Engineer: The target is the YhcG N-terminal domain-containing protein from a Leptospiraceae bacterium, possibly just one domain of it: MTFIDMKKEFFSKSEYSSILSEIQSIYENSQIEGDSGWNRSILYRNWRIGKTIANLESSLPDNSTYGKQIIEQLSQDLKSRFGKGFSSRNLWNFKKFHKLYPKAKINPILSWSHYSILITIDDPKKTYFIKINIYRILYSSS

The starting design is an 83-residue minibinder: EEDEEEEDEEMQDLLSFLAEEFPDSEEILEIIQSIQELHQLYREARKIGDKKERKRLLKILRKKIFKQKLKLIEAIIKALKAD

Structure prediction before any mutation:
């Protein structure tokens, strides 16, 4: 059973459209706020998009086999509707970013380019090492 | 700021620990050395008698140290990804 089949079965057209609109609204709102705390706004934007994707995925029965299909279909639908670059790679990274930081404890001193690398590290001991030592490095004396 | 000497020792211990964790990374080791040199300059700048000049130099050194700390984090992230 494909994601397209499950989408038709479990979502009305208006429900799915609302999810797409939510993702676009999050994207647009971060650009309005961008002057002060710009990096924090980008990080939170990407985290919120990831949360929205995770919520969509969790609303489907037996969703473990559809992760790639969900991301690819969302990318196509967002581009088709809004004409903006919602690449599959970016959406996958946003979803993983939310998964790794589920309480939104995101240190804004690191940029999205830093977090986009961190989320590709598969070893949780390595990511825990960085998480613990970031504060020690930055907030030790000076 | 009476606690700065204890915090400096904690930073030096952390830098030594990180150097041992990444012994093959010339980039990480060079950044650690740069941070140690900047902390040495910071300690000497604290001894400057002229209050206005001391404040100016410490501000400059804090900015440079912070910039190097960000570079260290970037280098560690890259080294962990490469493993």
């Amino acid at each position: 059973m494909t994601f397209i089949d499950m989408k038709k079965e479990f979502f009305s057209k208006s429900e799915y459209s609302s999810i797409l609109s939510e993702i676009q609204s999050i994207y647009e709102n971060s650009q309005i706020e961008g002057d002060s705390g710009w990096n924090r706004s980008i990080l939170y934007r990407n985290w919120r998009i990831g949360k929205t994707i995770a919520n969509l995925e969790s609303s489907l029965p037996d969703n473990s086999t559809y992760g790639k299909q969900i991301i690819e279909q969302l990318s196509q639908d967002l581009k088709s509707r809004f004409g903006k670059g919602f690449s599959s790679r970016n959406l996958w990274n946003f979803k993983k970013f939310h998964k790794l930081y589920p309480k939104a404890k995101i240190n804004p001193i690191l940029s999205w380019s830093h977090y986009s690398i961190l989320i590709t590290i598969d070893d949780p001991k390595k990511t825990y090492f960085i998480k613990i030592n970031i504060y020690r490095i930055l907030y030790s004396s000076s | 700021e009476e606690d700065e000497e204890e915090e400096d020792e904690e930073m030096q211990d952390l830098l030594s620990f990180l150097a041992e964790e990444f012994p093959d990374s010339e980039e990480i080791l060079e950044i650690i050395q740069s941070i140690q040199e900047l902390h040495q300059l910071y300690r000497e700048a604290r001894k400057i008698g002229d209050k206005k000049e001391r404040k100016r130099l410490l501000k400059i050194l804090r900015k440079k140290i912070f910039k190097q700390k960000l570079k260290l984090i970037e280098a560690i992230i890259k080294a962990l990804k490469a493993d």

What is the site like?

Analyst: It is largely helical and hydrophobic. Target residues Ile117, Leu118, Phe129, Ile130, Ile134, Ile137 and Leu138 lie among the more polar His114, Lys126, Asn133 and Arg136, while loops supply Ile109, Leu110, Ile121 and Ser140 to Ser142. Every structure and outcome here is a computational prediction, not an assay result.

Engineer: Is the binder's Glu21Val variant predicted to bind more strongly?

Analyst: No, it appears to bind more weakly. The mutation replaces an acid in helix 1 with a small, branched hydrophobe. Neither the start nor the variant has a reliable pose, so contacts cannot explain the loss.

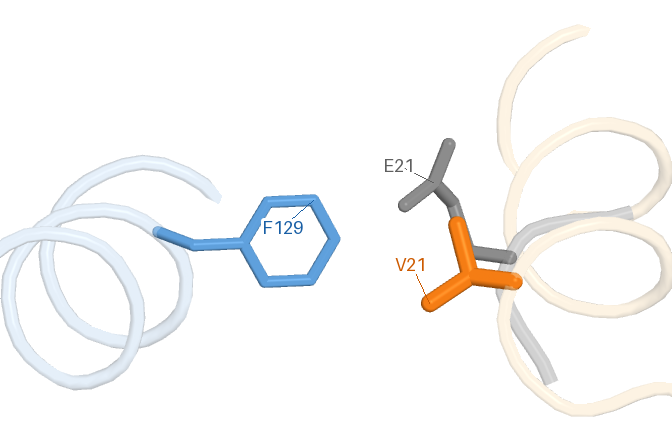
Glu21Val near target Phe129, with the old side chain gray, the new one orange and target residues blue. Here and below, any dashes link polar atoms that lie close in one sampled model; a bond that most other predictions lack is treated as absent in the text.

Engineer: Verdict on Leu70Glu?

Analyst: Predicted to be detrimental, so the start stays. Adding charge to helix 3 may spoil a hydrophobic surface, though the binder's placement remains uncertain.

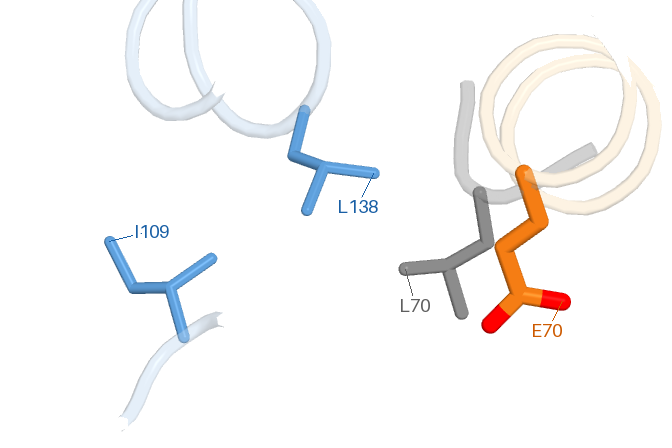
Leu70Glu with target Ile109 and Leu138.

Engineer: Do Glu4Leu, Ile77Asn and Leu80Glu together weaken or strengthen the association?

Analyst: They weaken it, by prediction. Helix 1 loses an acid, and two hydrophobic positions in helix 3 turn polar. No dependable pose emerges, and no single mutation can be blamed.

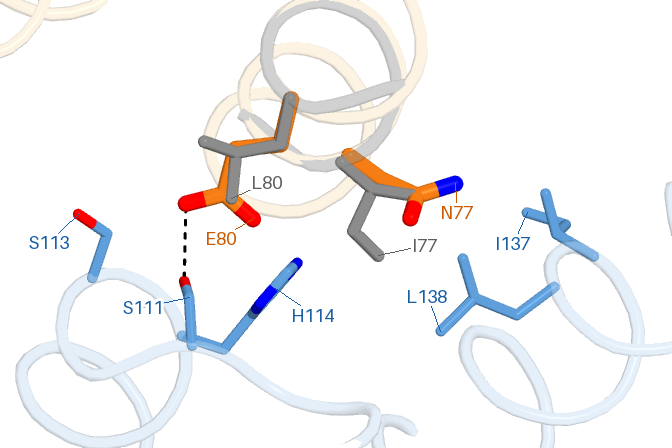
Leu80Glu and Ile77Asn with target His114, Ile137 and Leu138, the old binder laid onto the new pose.

Engineer: Tell me plainly whether combining Leu18Val, Phe66Met and Lys69His helps or harms.

Analyst: It harms predicted binding. A helix 1 side chain shrinks, while helix 3 trades a phenyl ring for a flexible chain and a lysine for a mostly neutral histidine. With the docking unresolved, the cause is unclear.

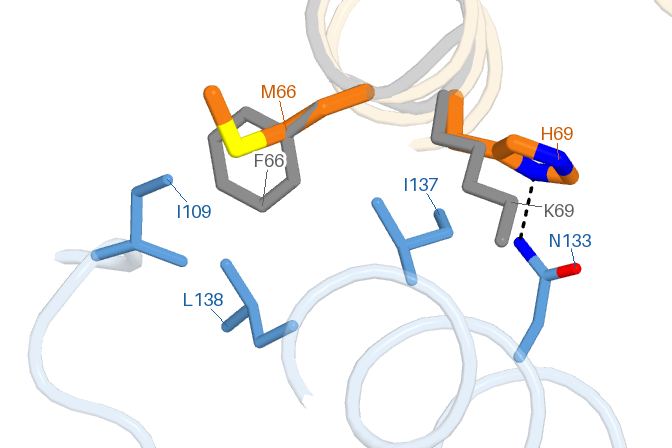
Lys69His and Phe66Met with target Ile109, Asn133, Ile137 and Leu138, the old binder laid onto the new pose.

Engineer: What happens when the binder carries His39Glu, Leu80Glu and Lys81Ser?

Analyst: Binding is expected to deteriorate. Helices 2 and 3 become more negative and a leucine is lost, but there are no trustworthy contacts to show which matters.

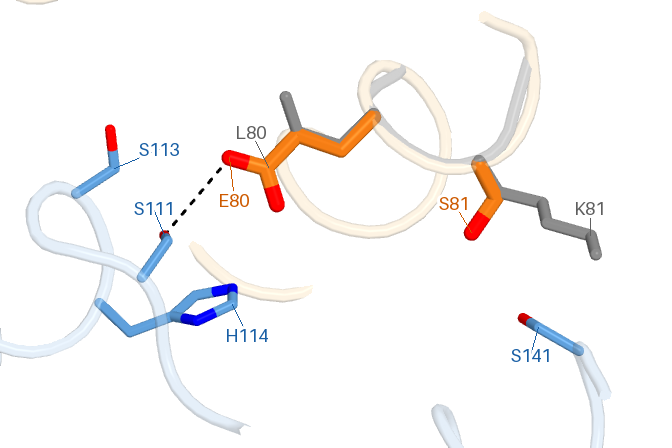
Leu80Glu and Lys81Ser with target Ser113, His114 and Ser141, the old binder laid onto the new pose.

Engineer: After His39Leu, does the binder bind more or less avidly?

Analyst: Apparently neither; predicted binding looks about the same. A hydrophobe at this helix 2 position does not settle the pose, and the start remains the best design so far.

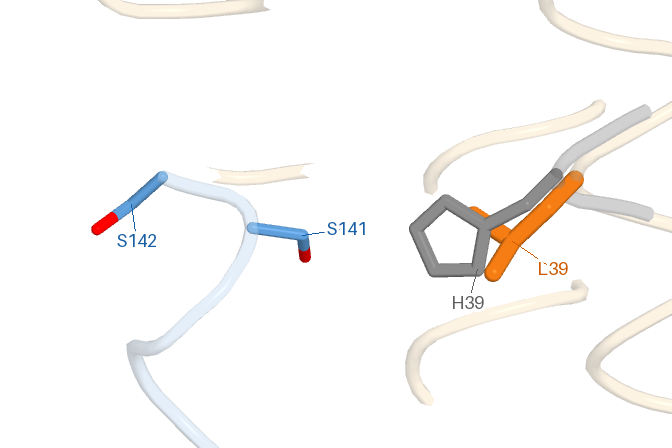
His39Leu with target Ser141 and Ser142.

Engineer: Is the Leu72Tyr variant predicted to bind more strongly?

Analyst: No, more weakly, it appears. The bulky phenol may fit this helix 3 position poorly, but there is no firm pose to check that against.

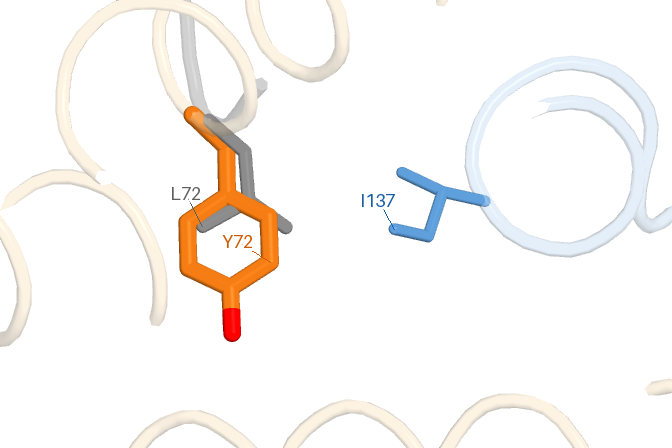
Leu72Tyr with target Ile137.

Engineer: Verdict on Ile77Leu?

Analyst: Predicted to be highly beneficial, making this the best design so far. The binder now takes a well-defined pose, with Leu77 of helix 3 nestled against target His114, Ile117 and Ile130. Leucine and isoleucine are isomers, so shape is the likely reason. Branching farther from the backbone may fit this patch better, and it generally suits a helix.

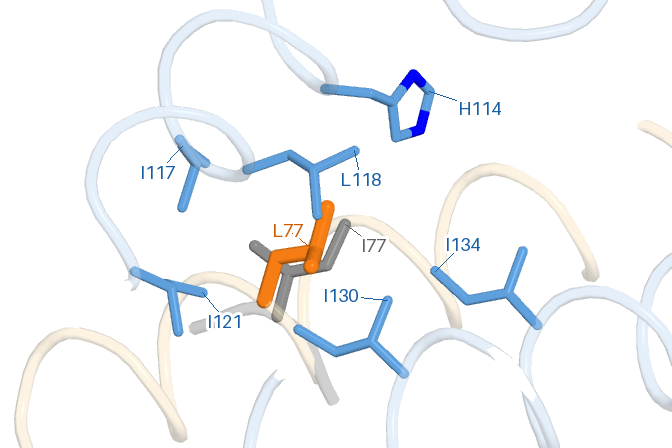
Ile77Leu with target His114, Ile117, Leu118 and Ile130.

Engineer: Does Leu77Thr weaken or strengthen the association?

Analyst: It greatly weakens the computed association, so Leu77 stays. The pose that set leucine against target His114, Ile117 and Ile130 is no longer reliable. Threonine is smaller, polar and, like isoleucine, branched next to the backbone, so it probably fills that patch poorly.

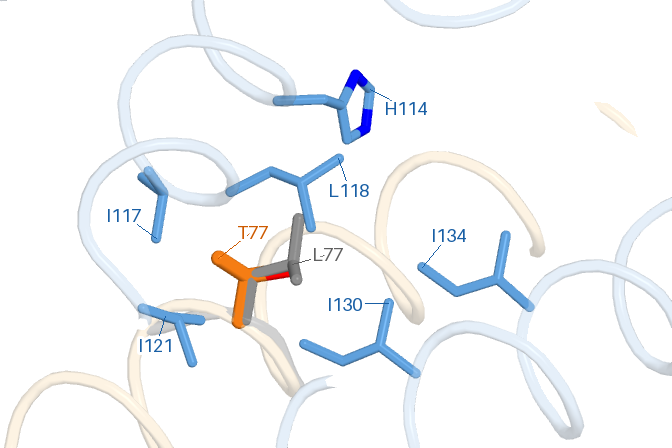
Leu77Thr laid onto the earlier pose, with target His114, Ile117 and Ile130.

Engineer: Tell me plainly whether Leu14Phe, Leu77Ile and Lys81Pro together help or harm.

Analyst: They severely harm predicted binding and are dropped. Beforehand, Leu14 in helix 1 rests on target Arg136 and Ile137, while Lys81 in helix 3 lies against target Ile117 and hydrogen-bonds to Thr120. Afterward, no clear pose remains. Undoing Leu77 might suffice, but proline also disrupts helices and phenylalanine adds bulk.

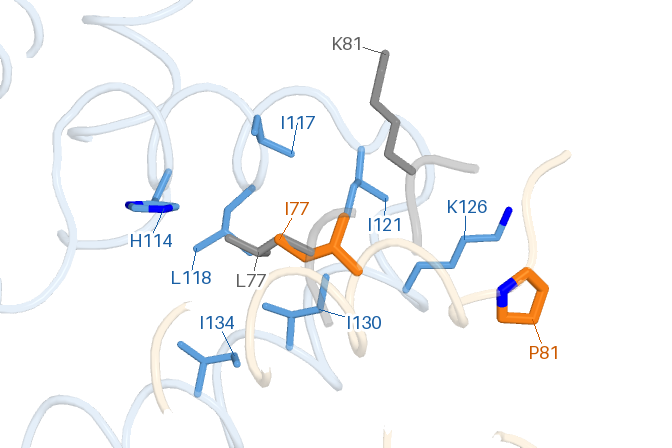
Leu77Ile and Lys81Pro with target His114, Ile117, Ile121 and Ile130.

Engineer: What happens when the binder carries Ile73Thr?

Analyst: Modelled binding stays about level, and Ile73 is kept. In helix 3, it touches target Leu110, His114, Ile134, Ile137 and Leu138, whereas threonine retains only His114 and Ile134. However, binder Met11 now meets target Ile137 and binder Leu70 meets target Leu138, which may compensate.

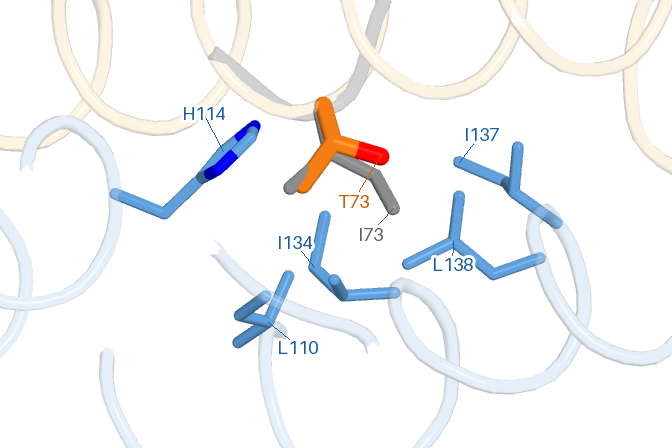
Ile73Thr with target Leu110, His114, Ile134, Ile137 and Leu138.

Engineer: After Leu14Ser, does the binder bind more or less avidly?

Analyst: Far less avidly, the prediction suggests, so it is not kept. Leucine lies against target Arg136 and Ile137; with serine, the whole placement becomes uncertain. Serine is probably too short to cover the isoleucine and the arginine's hydrocarbon stem.

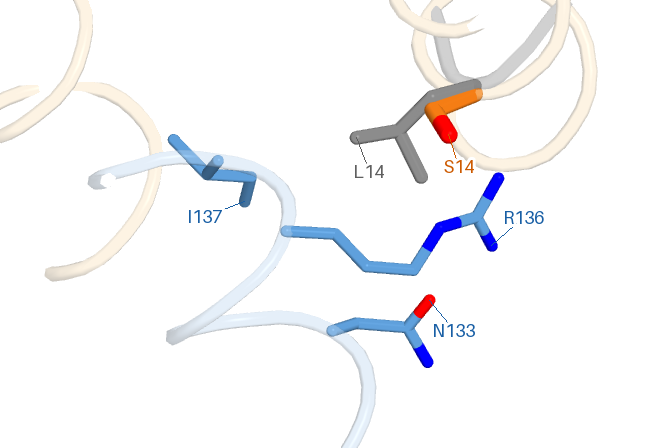
Leu14Ser laid onto the earlier pose, with target Asn133, Arg136 and Ile137.

Engineer: Is the Tyr42Leu variant predicted to bind more strongly?

Analyst: Yes, it appears to, and it becomes the best design so far. Either side chain at this helix 2 position touches target Ser142, but binder Arg62 now reaches that serine too. The smaller leucine may let the target's tail settle closer.

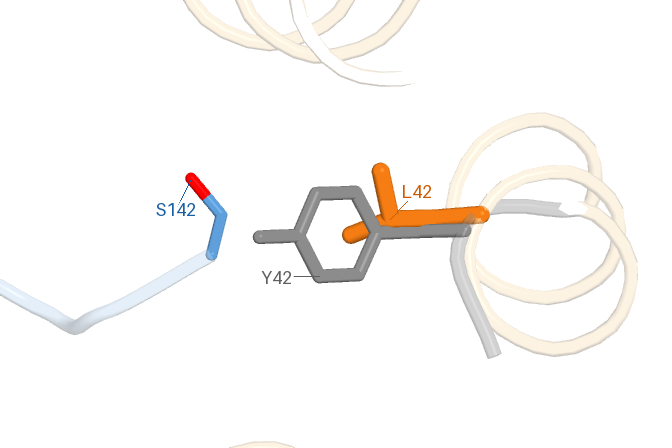
Tyr42Leu with target Ser142.

Engineer: Verdict on Glu2Ala, Leu14His and Ile28Val together?

Analyst: Predicted to be very detrimental, so the set is discarded. Glu2 in helix 1 and Ile28 in helix 2 have no persistent target contact, while Leu14 covers target Arg136 and Ile137. The variant cannot be placed reliably. Either the interface change or an effect on the binder's own fold could be responsible.

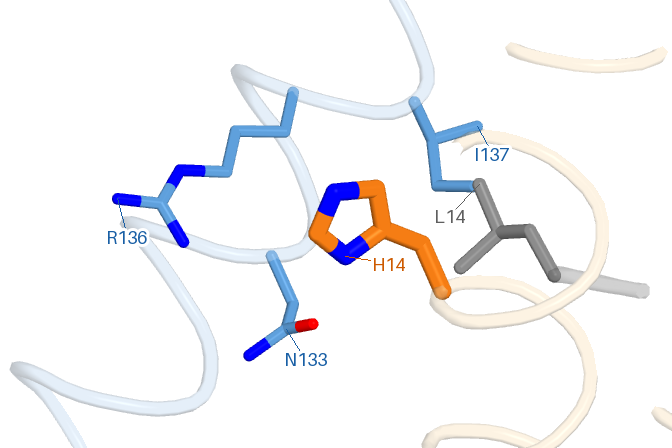
Leu14His with target Asn133, Arg136 and Ile137.

Engineer: Do Leu14His, Ile76Met and Lys81Ala weaken or strengthen the association?

Analyst: They strengthen it, by prediction, and all are carried forward. His14 keeps leucine's contacts with target Arg136 and Ile137 and adds a hydrogen bond to Asn133. In helix 3, Ile76 only grazes target Phe129 and Ile137, whereas Met76 sits against Ile137. Position 81 exchanges lysine's contact with target Ile117 for alanine's with Ile121.

Histidine's polar ring, methionine's reach and alanine's helix preference could each contribute, and this trial does not separate them. It does suggest that His14 is acceptable, depending on the accompanying mutations.

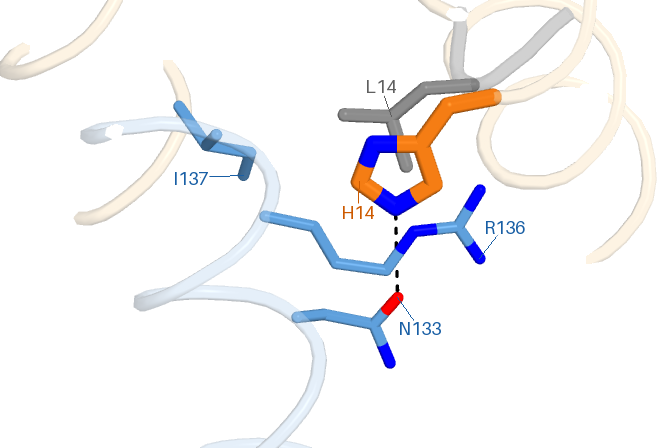
Leu14His beside target Asn133, Arg136 and Ile137.

Engineer: Tell me plainly whether Leu15Trp, Glu74Thr and Asp83Asn together help or harm.

Analyst: They badly harm predicted binding and are rejected. Leu15 in helix 1 has no lasting target contact, Glu74 in helix 3 skims target Ser113, His114 and Ile117, and the terminal Asp83 brushes target Lys126. Such light contacts hardly explain why the pose becomes uncertain. Tryptophan's bulk or threonine's low helix preference might disturb the binder itself.

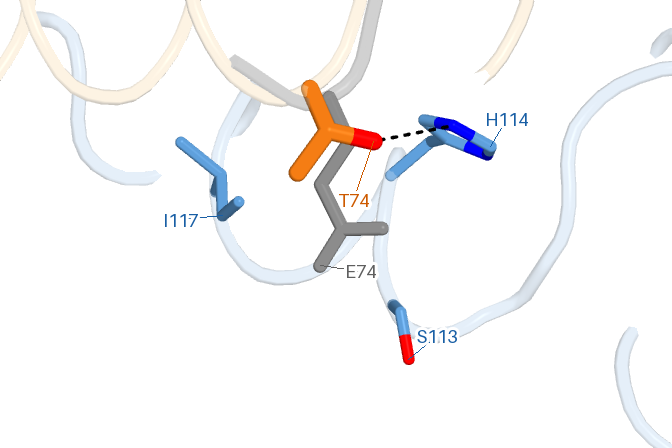
Glu74Thr with target Ser113, His114 and Ile117.

Engineer: Which design is best overall?

Analyst: The one carrying Leu14His, Tyr42Leu, Ile76Met, Ile77Leu and Lys81Ala. It has a confidently modelled interface and is predicted to bind far better than the start: EEDEEEEDEEMQDHLSFLAEEFPDSEEILEIIQSIQELHQLLREARKIGDKKERKRLLKILRKKIFKQKLKLIEAMLKALAAD

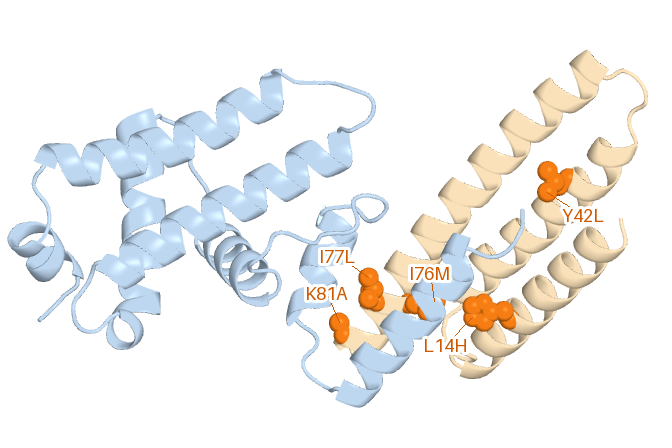
The final complex, with the target pale blue, the binder pale orange and side chains that differ from the start as orange spheres.

Engineer: What does this target want from a binder?

Analyst: The predictions favor a hydrophobic face on helix 3, above all leucine at 77, which finally contacts target His114, Ile117, Leu118 and Ile130. Binder Leu72, Ile73 and Met76 gather around target Ile137, although 73 tolerates threonine. Binder Phe66, Leu70 and Leu80 extend the face to target Ile109, His114 and Phe129, respectively.

On helix 1, they favor leucine or, in suitable company, histidine at 14 to cover target Arg136 and Ile137. His14 is favored together with Met76 and Ala81. Binder Phe17, Glu21 and the neighboring loop's Phe22 surround target Phe129.

Near the target's tail, leucine is preferred to tyrosine at 42. Binder Lys69, Glu7 and Arg62 hydrogen-bond to target Ser140, Ser141 and the Ser142 backbone, respectively, though no trial isolates their value.

The predictions argue against isoleucine or threonine at 77 and serine at 14. More tentatively, because those trials lack reliable poses, they also disfavor valine at 21, glutamate at 70 and tyrosine at 72.